The target was an FHA domain-containing protein from Hyphomicrobiales.

Target sequence: MSNETKITRRGEASGSGEALDDISTQLIRDKSNQVIGKLTVVEGPGAGNSVNVYSGTNQIGRGNDMRIQVNFGDDTISRQQHAVITYDAKNLEVRIYDGGKPGGLWVNGNRITADQAVKFGDLIKLGETTLKLEQA

Starting antibody Fv, numbered sequentially along each chain: VH: QVQLLQSGAELVRPGSSVKISCKASGYDINSGRLHWVKQRPGQGLEWIGQILALLMMKHYNGNFRDKATLTADKSSSTAYMHLSSLTSEDSAVYFCARLGSYDADRNYWGQGTLVTVSA VL: DIQMTQSPASLSVSVGETVTITCRASENIGNYLIWYQQKQGKSPQLLVYATSNPADGVPSRFSGSGSGTQYSLKINSLQSEDFGSYYCQHGYYSPSTFGAGTKLEIK

Predicted starting complex, target first:
Amino acid sequence: MSNETKITRRGEASGSGEALDDISTQLIRDKSNQVIGKLTVVEGPGAGNSVNVYSGTNQIGRGNDMRIQVNFGDDTISRQQHAVITYDAKNLEVRIYDGGKPGGLWVNGNRITADQAVKFGDLIKLGETTLKLEQA
Amino acid sequence: QVQLLQSGAELVRPGSSVKISCKASGYDINSGRLHWVKQRPGQGLEWIGQILALLMMKHYNGNFRDKATLTADKSSSTAYMHLSSLTSEDSAVYFCARLGSYDADRNYWGQGTLVTVSA
Amino acid sequence: DIQMTQSPASLSVSVGETVTITCRASENIGNYLIWYQQKQGKSPQLLVYATSNPADGVPSRFSGSGSGTQYSLKINSLQSEDFGSYYCQHGYYSPSTFGAGTKLEIK
């Protein structure tokens, strides 16, 4: 199967036109476009849609410059950096980071305001949208 | 032992700028959010903003968005706050702090940096 | 933004009395409420986090409580070393605003 999403393209610096805060390259130097999973909307606007989760750093927001764009009609999701998901291939660990936005971030019904490990099957709520983290 | 050591007092003129440093020891500056707080003489605490150096994520109080700029140097474990276009209203003690409201983080405060804006 | 309304602004009380300081948040902050003590000329020090958890070394006479929008710090049997200023802060989202403070003076 030739997966265009299974691209061997090395690293992708996540960047908006404001590259001064190059978030995608400072924490985890894994720049591959390897898909490690997906987020599927299970409740809220856009139910049934999925977006890919990549190795390295994944900014989540409504903006079209987010590596994980969630823009199915939930305006309580911030345009920029509502949350960040990282995958550390060395430790096989997925973490989620709260962006400090008013729409909030919940993992399995628990509000978070910093970061924590997450695993496949977990429910992640941003604003009014609930996403299930699924293995690829 | 976590410590936050701030740069020394500043006496500056109106219209100038100042850069306050906050050096972390005893922990990796990347491991948590660093907050900045203002306290004018005889007044309460005012939240300026935060930086998560690991992801270069920043958030500012709207009152400080055009006043303060937060940066960090991961290699020296030092965070910075730049204050611009200083007026007498900017005369205060400024704190850096590691602030957390949940189980992963302990609260630690720098000693404060007095900034005096005087003609 | 979440406004934190702290009361009273000041108190003058005797050693041995019980003091209650309150904070009201303009919206539900989910128990993400922090209490600090500040001595004059010093940095704030953590007393209570997550509404009711005392920080290490905080005497048992300090207790926090509350939920939703209403939170309290109680100091039982006040000691002379307890005078100073007290602040609440929410950690629910940014900006993480403070209450205006309570100055506690010993008669």
């Amino acid at each position: 199967m030739s997966n265009e999403t299974k691209i061997t393209r090395r690293g992708e610096a996540s960047g908006s036109g404001e590259a001064l805060d190059d978030i995608s390259t400072q924490l985890i130097r894994d720049k591959s476009n390897q898909v490690i999973g997906k987020l599927t909307v299970v409740e809220g606007p856009g139910a049934g849609n999925s977006v890919n989760v990549y190795s390295g750093t994944n900014q989540i927001g409504r903006g079209n410059d987010m590596r994980i764009q969630v823009n199915f009609g939930d305006d309580t999701i911030s345009r920029q950096q509502h949350a960040v998901i990282t995958y550390d291939a060395k430790n096989l660990e997925v973490r989620i980071y709260d962006g400090g936005k008013p729409g909030g971030l919940w993992v399995n019904g628990n509000r978070i305001t910093a970061d924590q490990a997450v695993k496949f099957g977990d429910l992640i709520k941003l604003g009014e949208t609930t996403l299930k983290l699924e293995q690829a | 032992q976590v410590q936050l050591l701030q740069s020394g007092a500043e006496l500056v003129r109106p219209g100038s700028s100042v850069k306050i440093s906050c050096k972390a020891s005893g922990y990796d500056i990347n491991s948590g959010r660093l907050h900045w707080v203002k306290q004018r003489p005889g007044q309460g605490l005012e939240w300026i903003g935060q930086i998560l150096a690991l992801l270069m994520m920043k958030h500012y109080n709207g009152n400080f968005r055009d006043k303060a700029t937060l940066t960090a140097d991961k290699s020296s474990s030092t965070a910075y706050m730049h204050l611009s276009s200083l007026t007498s209203e900017d005369s205060a003690v400024y704190f850096c702090a590691r602030l957390g409201s949940y189980d992963a983080d302990r609260n630690y405060w720098g000693q404060g940096t007095l900034v005096t804006v005087s003609a | 933004d979440i406004q934190m309304t702290q009361s009273p602004a000041s108190l003058s009380v005797s050693v041995g009395e019980t003091v209650t300081i309150t904070c009201r948040a303009s919206e539900n902050i989910g128990n993400y409420l922090i209490w600090y003590q500040q001595k004059q000329g010093k940095s704030p020090q953590l007393l209570v986090y997550a509404t009711s958890n005392p920080a290490d070394g905080v005497p048992s006479r300090f207790s926090g409580s509350g939920s939703g929008t209403q939170y309290s710090l109680k100091i039982n049997s006040l000691q002379s070393e307890d005078f100073g200023s007290y602040y609440c802060q929410h950690g629910y989202y940014s900006p993480s605003t403070f209450g205006a403070g309570t100055k506690l003076e010993i008669k």

All structures and binding effects here came from computation rather than experiment.

## Variant 1: heavy-chain R33H + M57I

Heavy-chain R33 hydrogen-bonded to the backbone of target D98 and T113, while M57 only grazed target Q81, V84, D98 and G99. The double swap was predicted to be deleterious relative to the starting design, and gave no reliable pose. Histidine probably lacked the reach to bridge those backbone groups, though M57I may also have contributed.

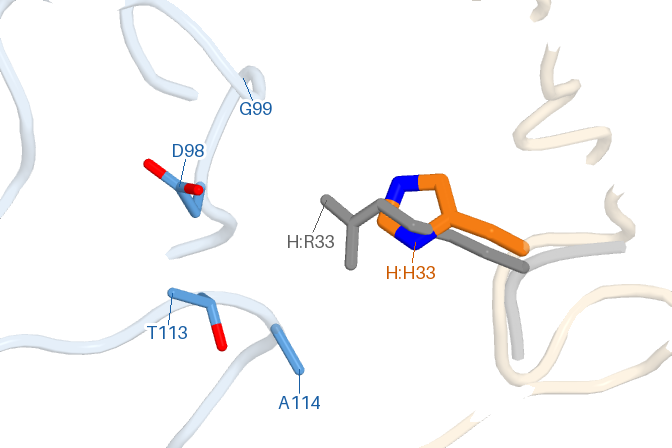
Heavy-chain R33H near target D98 and T113, with the old side chain gray, the new one orange and target residues blue. These views use one predicted model apiece and draw its polar contacts as dashes; some don't hold up in repeat predictions, and the text doesn't count them.

## Variant 2: heavy-chain R33F + L55M

R33 was replaced again, this time along with L55, which rested against target V84 and Y97. This variant was expected to be a weaker binder than the start. Its placement was uncertain, but phenylalanine cannot donate arginine's side-chain hydrogen bonds, which may explain part of the loss.

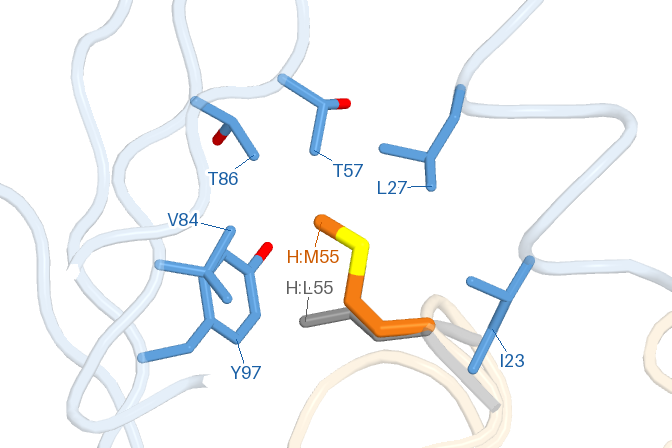
Heavy-chain L55M near target V84, T86 and Y97.

## Variant 3: heavy-chain K58V

K58, in CDR-H2, had no consistent contact with the target. Valine there was expected to reduce affinity, so the starting design remained the running best. No dependable pose emerged, and the contacts did not explain the result.

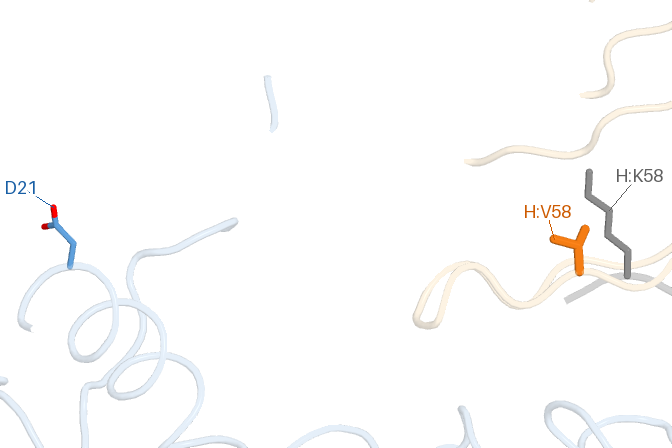
Heavy-chain K58V with target D21.

## Variant 4: light-chain Y93W

Y93, in CDR-L3, lay against target K101 and P102. Tryptophan was predicted to be strongly deleterious. The complex could not be modelled confidently, perhaps because the larger ring fitted poorly against this target loop.

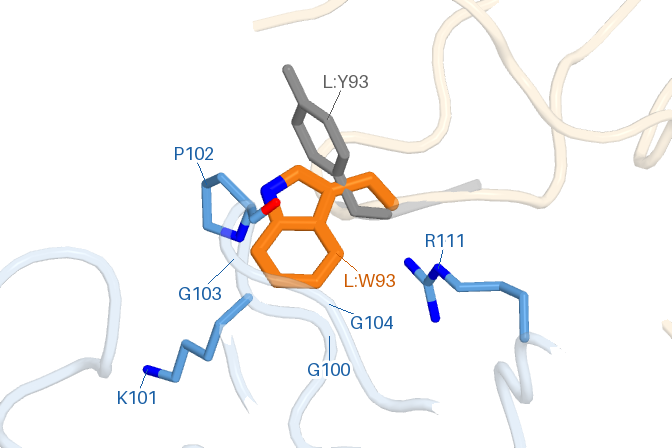
Light-chain Y93W beside the target loop from G100 to G104.

## Variant 5: heavy-chain K58L

Leucine now replaced K58, the lysine without a steady partner. The swap was expected to enhance affinity greatly, and this variant became the running best.

L58 packed against target I7 and the pose shifted, bringing heavy-chain R33 against target A114 and heavy-chain H59 against target G100. Since valine had fared badly, hydrophobicity alone seemed insufficient. Leucine's extra length probably let it reach I7.

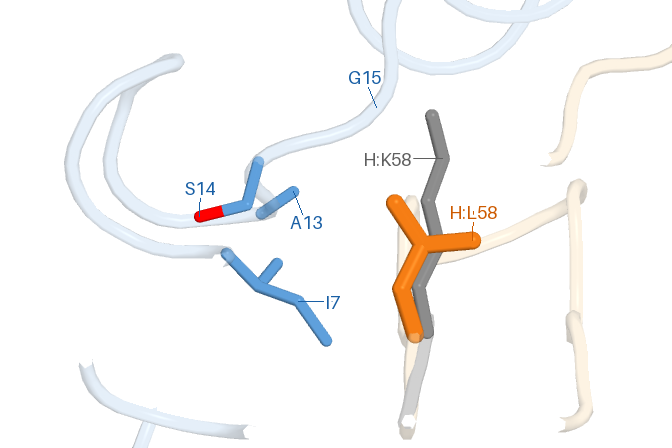
Heavy-chain K58L near target I7, A13, S14 and G15.

## Variant 6: heavy-chain L58V + light-chain Y32N

Heavy-chain L58 touched target I7. Light-chain Y32 packed against target R111 and T113 and hydrogen-bonded to the R111 backbone. The variant was expected to be a much weaker binder than the running best, and had no trustworthy pose. Both swaps shortened a contacting side chain, so packing may have suffered at either site.

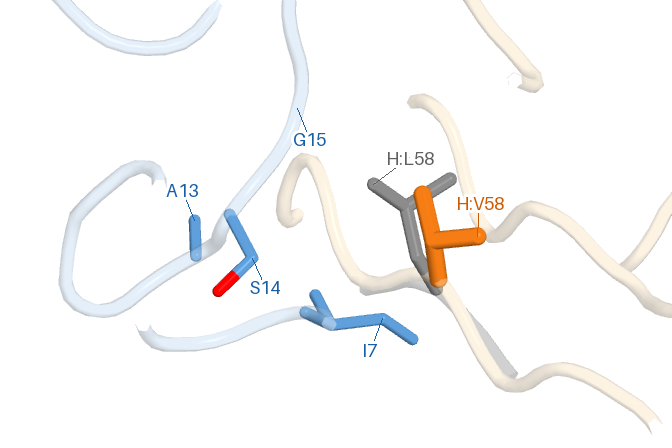
Heavy-chain L58V near target I7 and A13.

## Variant 7: heavy-chain L55D + light-chain Y93I

Heavy-chain L55 sat on target V84 and Y97, and light-chain Y93 on target K101 and P102. Together the swaps were predicted to be highly deleterious.

The antibody adopted a different pose, in which its D55 hydrogen-bonded to target Q59 and touched V84, while its I93 met target Q116. These contacts apparently did not compensate for the original packing, although the blame could not be divided between the swaps.

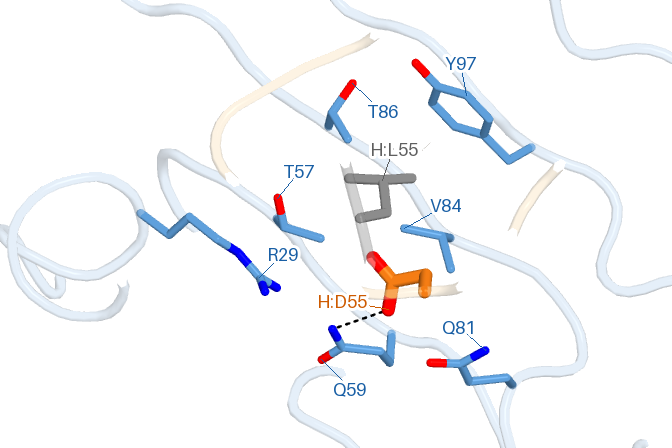
Heavy-chain L55D with target Q59, V84 and Y97.

## Variant 8: light-chain Y32N + Y93L

These tyrosines covered separate target loops, Y32 at R111 and T113, and Y93 at K101 and P102. Replacing both was expected to reduce affinity sharply. The new contacts were uncertain, but the loss of broad aromatic surfaces was a plausible cause.

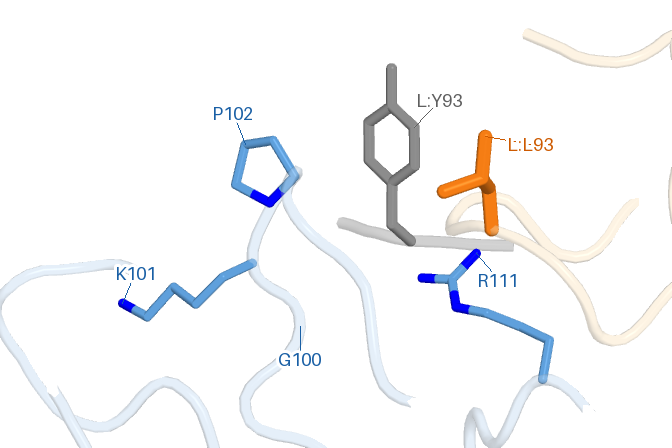
Light-chain Y93L near target K101, P102 and R111.

## Variant 9: heavy-chain L55M + H59P

L55 contacted target V84 and Y97, while H59 hydrogen-bonded to the backbone of target G99 and leaned on G100 and K101. This pair was predicted to be strongly deleterious, and no clear binding mode emerged. Proline lacks histidine's hydrogen-bonding groups and may have distorted CDR-H2, but neither swap was tested alone.

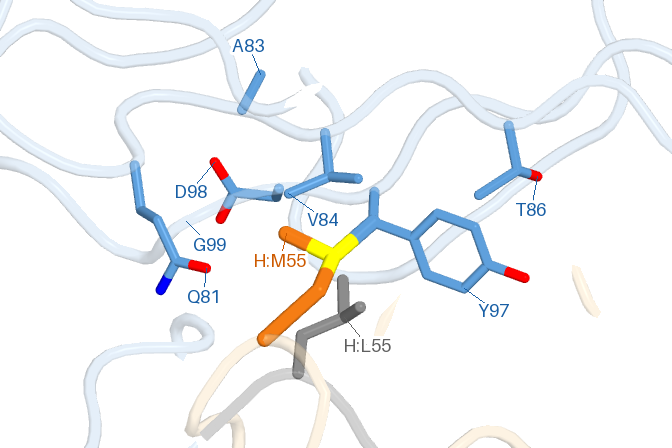
Heavy-chain L55M among target V84, Y97, D98 and G99.

## Variant 10: light-chain Y92R

Y92 packed against target R111 and also hydrogen-bonded to it through its own backbone. The arginine variant was expected to be a far weaker binder. It could not be placed reliably, possibly because it traded a ring suited to packing against R111 for a repelling positive charge.

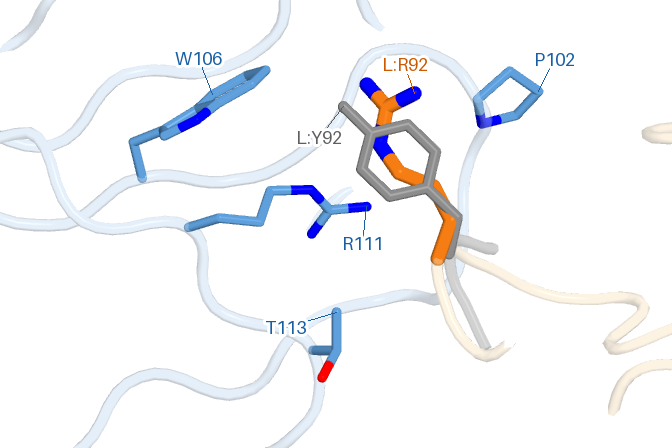
Light-chain Y92R near target W106 and R111.

## Variant 11: heavy-chain L58Q

L58 made a hydrophobic contact with target I7. Glutamine was expected to reduce affinity substantially, and left the pose unresolved. It had enough length, so its polar amide was probably a poor partner for isoleucine.

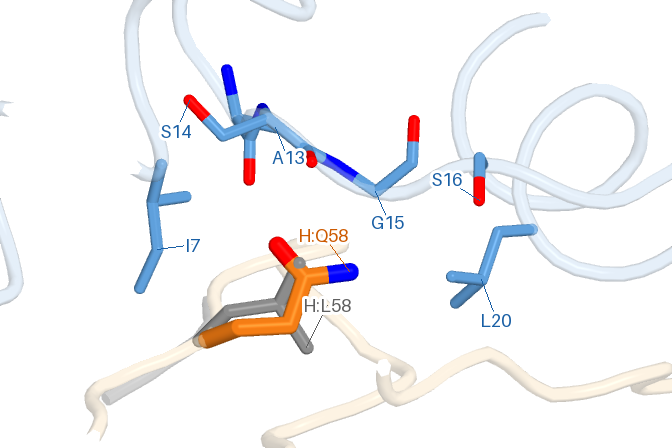
Heavy-chain L58Q with target I7, A13 and L20.

## Variant 12: light-chain Y93D

The swap removed the Y93 ring from target K101 and P102. It was predicted to be severely deleterious, with no convincing pose. Aspartate might have paired with the lysine, but this site seemed to depend more on packing than on opposite charges.

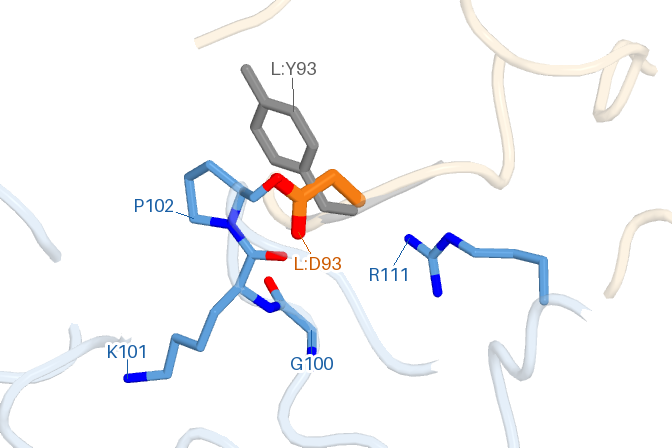
Light-chain Y93D beside target K101 and P102.

## Variant 13: heavy-chain L52G + R106K

L52 rested on target Y97, and R106 in CDR-H3 just brushed target A114. The variant was expected to be a much weaker binder, and its contacts could not be assigned. Glycine removed a hydrophobic side chain and may have loosened CDR-H2, though a cost from R106K could not be excluded.

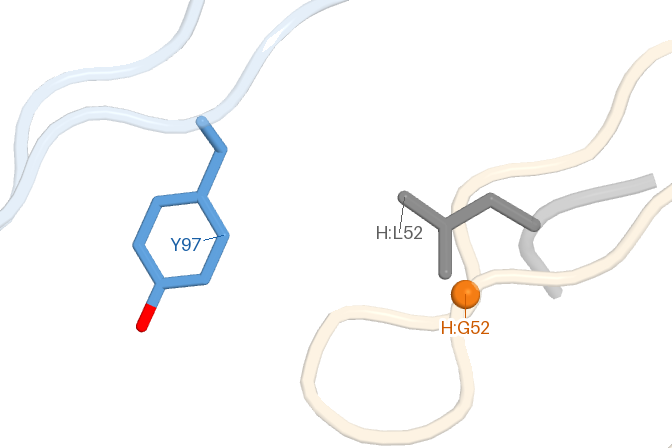
Heavy-chain L52G beside target Y97.

## Variant 14: light-chain Y32N

Y32, the CDR-L1 residue against target R111 and T113, was now changed on its own. Asparagine was predicted to be strongly deleterious, and yielded no dependable pose. The small amide probably could not replace the ring's packing. This swap might have been enough to sink variants 6 and 8, although that did not clear its partners.

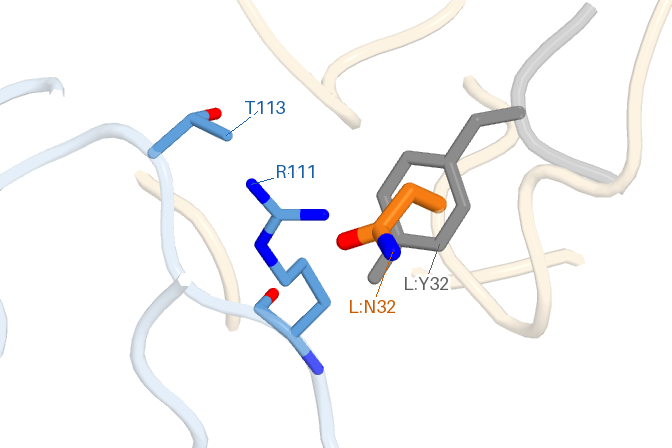
Light-chain Y32N with target R111 and T113.

## Variant 15: heavy-chain L99Q + light-chain S94A

Heavy-chain L99, in CDR-H3, had no stable target contact. Light-chain S94 formed a backbone-to-backbone hydrogen bond with target G100. The pair was predicted to be beneficial, and both swaps joined heavy-chain K58L in the running best.

Heavy-chain Q99 hydrogen-bonded to the backbone of target T113, and light-chain A94 kept the G100 bond, which needed no serine hydroxyl. As the pose shifted, heavy-chain S101 gained a hydrogen bond to target D115, and heavy-chain L54 regained its starting contact with target Y97. Heavy-chain M57 lost packing against target V84, as did heavy-chain H59 against target G100 and K101. The new polar contacts plausibly helped, but neither swap could be credited separately.

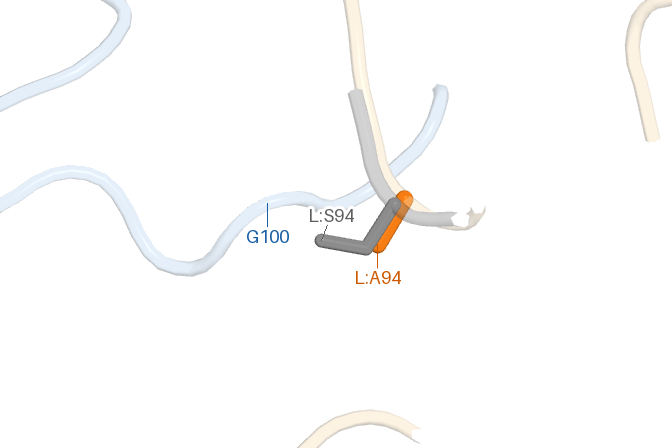
Light-chain S94A beside target G100.

## Variant 16: light-chain Y32F

Y32 still packed against target R111 and T113 and hydrogen-bonded to the R111 backbone. Removing its hydroxyl was expected to enhance affinity, and the swap was kept.

F32 retained the packing without the hydrogen bond, and the pose shifted so that heavy-chain R33 formed a salt bridge with target D115. Taken with Y32N, this suggested that the ring mattered more than the polar group, whose removal may have let the interface settle more favorably.

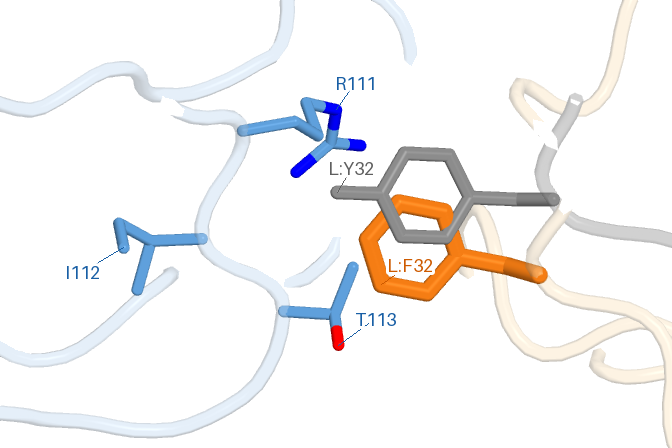
Light-chain Y32F near target R111, I112 and T113.

## The resulting design

The overall best carried heavy-chain K58L + L99Q and light-chain Y32F + S94A. It had a confidently modelled interface and was expected to be a much stronger binder than the start.

Final sequence: VH: QVQLLQSGAELVRPGSSVKISCKASGYDINSGRLHWVKQRPGQGLEWIGQILALLMMLHYNGNFRDKATLTADKSSSTAYMHLSSLTSEDSAVYFCARQGSYDADRNYWGQGTLVTVSA VL: DIQMTQSPASLSVSVGETVTITCRASENIGNFLIWYQQKQGKSPQLLVYATSNPADGVPSRFSGSGSGTQYSLKINSLQSEDFGSYYCQHGYYAPSTFGAGTKLEIK

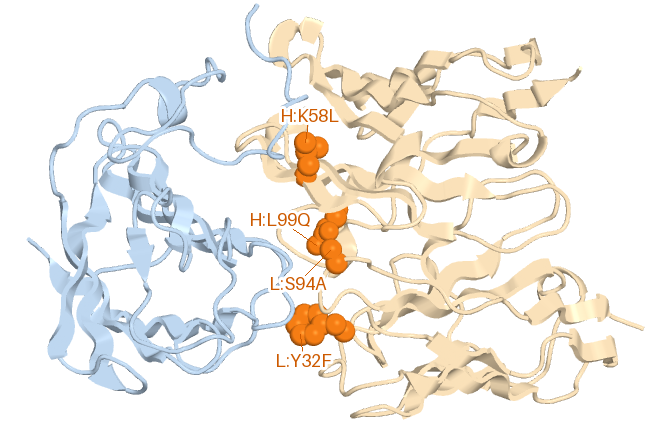
The whole final complex, with the target pale blue, the binder pale orange and side chains that differ from the start as orange spheres.

## What the predictions favored

On the heavy chain, the predictions favored leucines at 52, 54 and 55 over the target's Y97 and V84 patch, with M57 and H59 along target D98 to K101. Position 33 suited a long, positively charged donor: arginine finally bonded to the backbone of target D98 and A114 and paired with D115, which heavy-chain S101 also engaged. Leucine was preferred at 58, and glutamine at 99 was favored together with light-chain A94, although the contacts first made by L58 and Q99 were not among the final model's steady ones.

On the light chain, they favored aromatic rings against the target's loops: phenylalanine at 32 for R111 and T113, tyrosine at 92 for R111, and tyrosine at 93 for K101 and P102. Position 94 held target G100 through its backbone, so alanine sufficed.

Single swaps argued against valine or glutamine at heavy-chain 58 and, on the light chain, against asparagine at 32, arginine at 92, and tryptophan or aspartate at 93. Replacing heavy-chain R33, L52, L55 or H59 also looked unfavorable, though that evidence came only from paired swaps.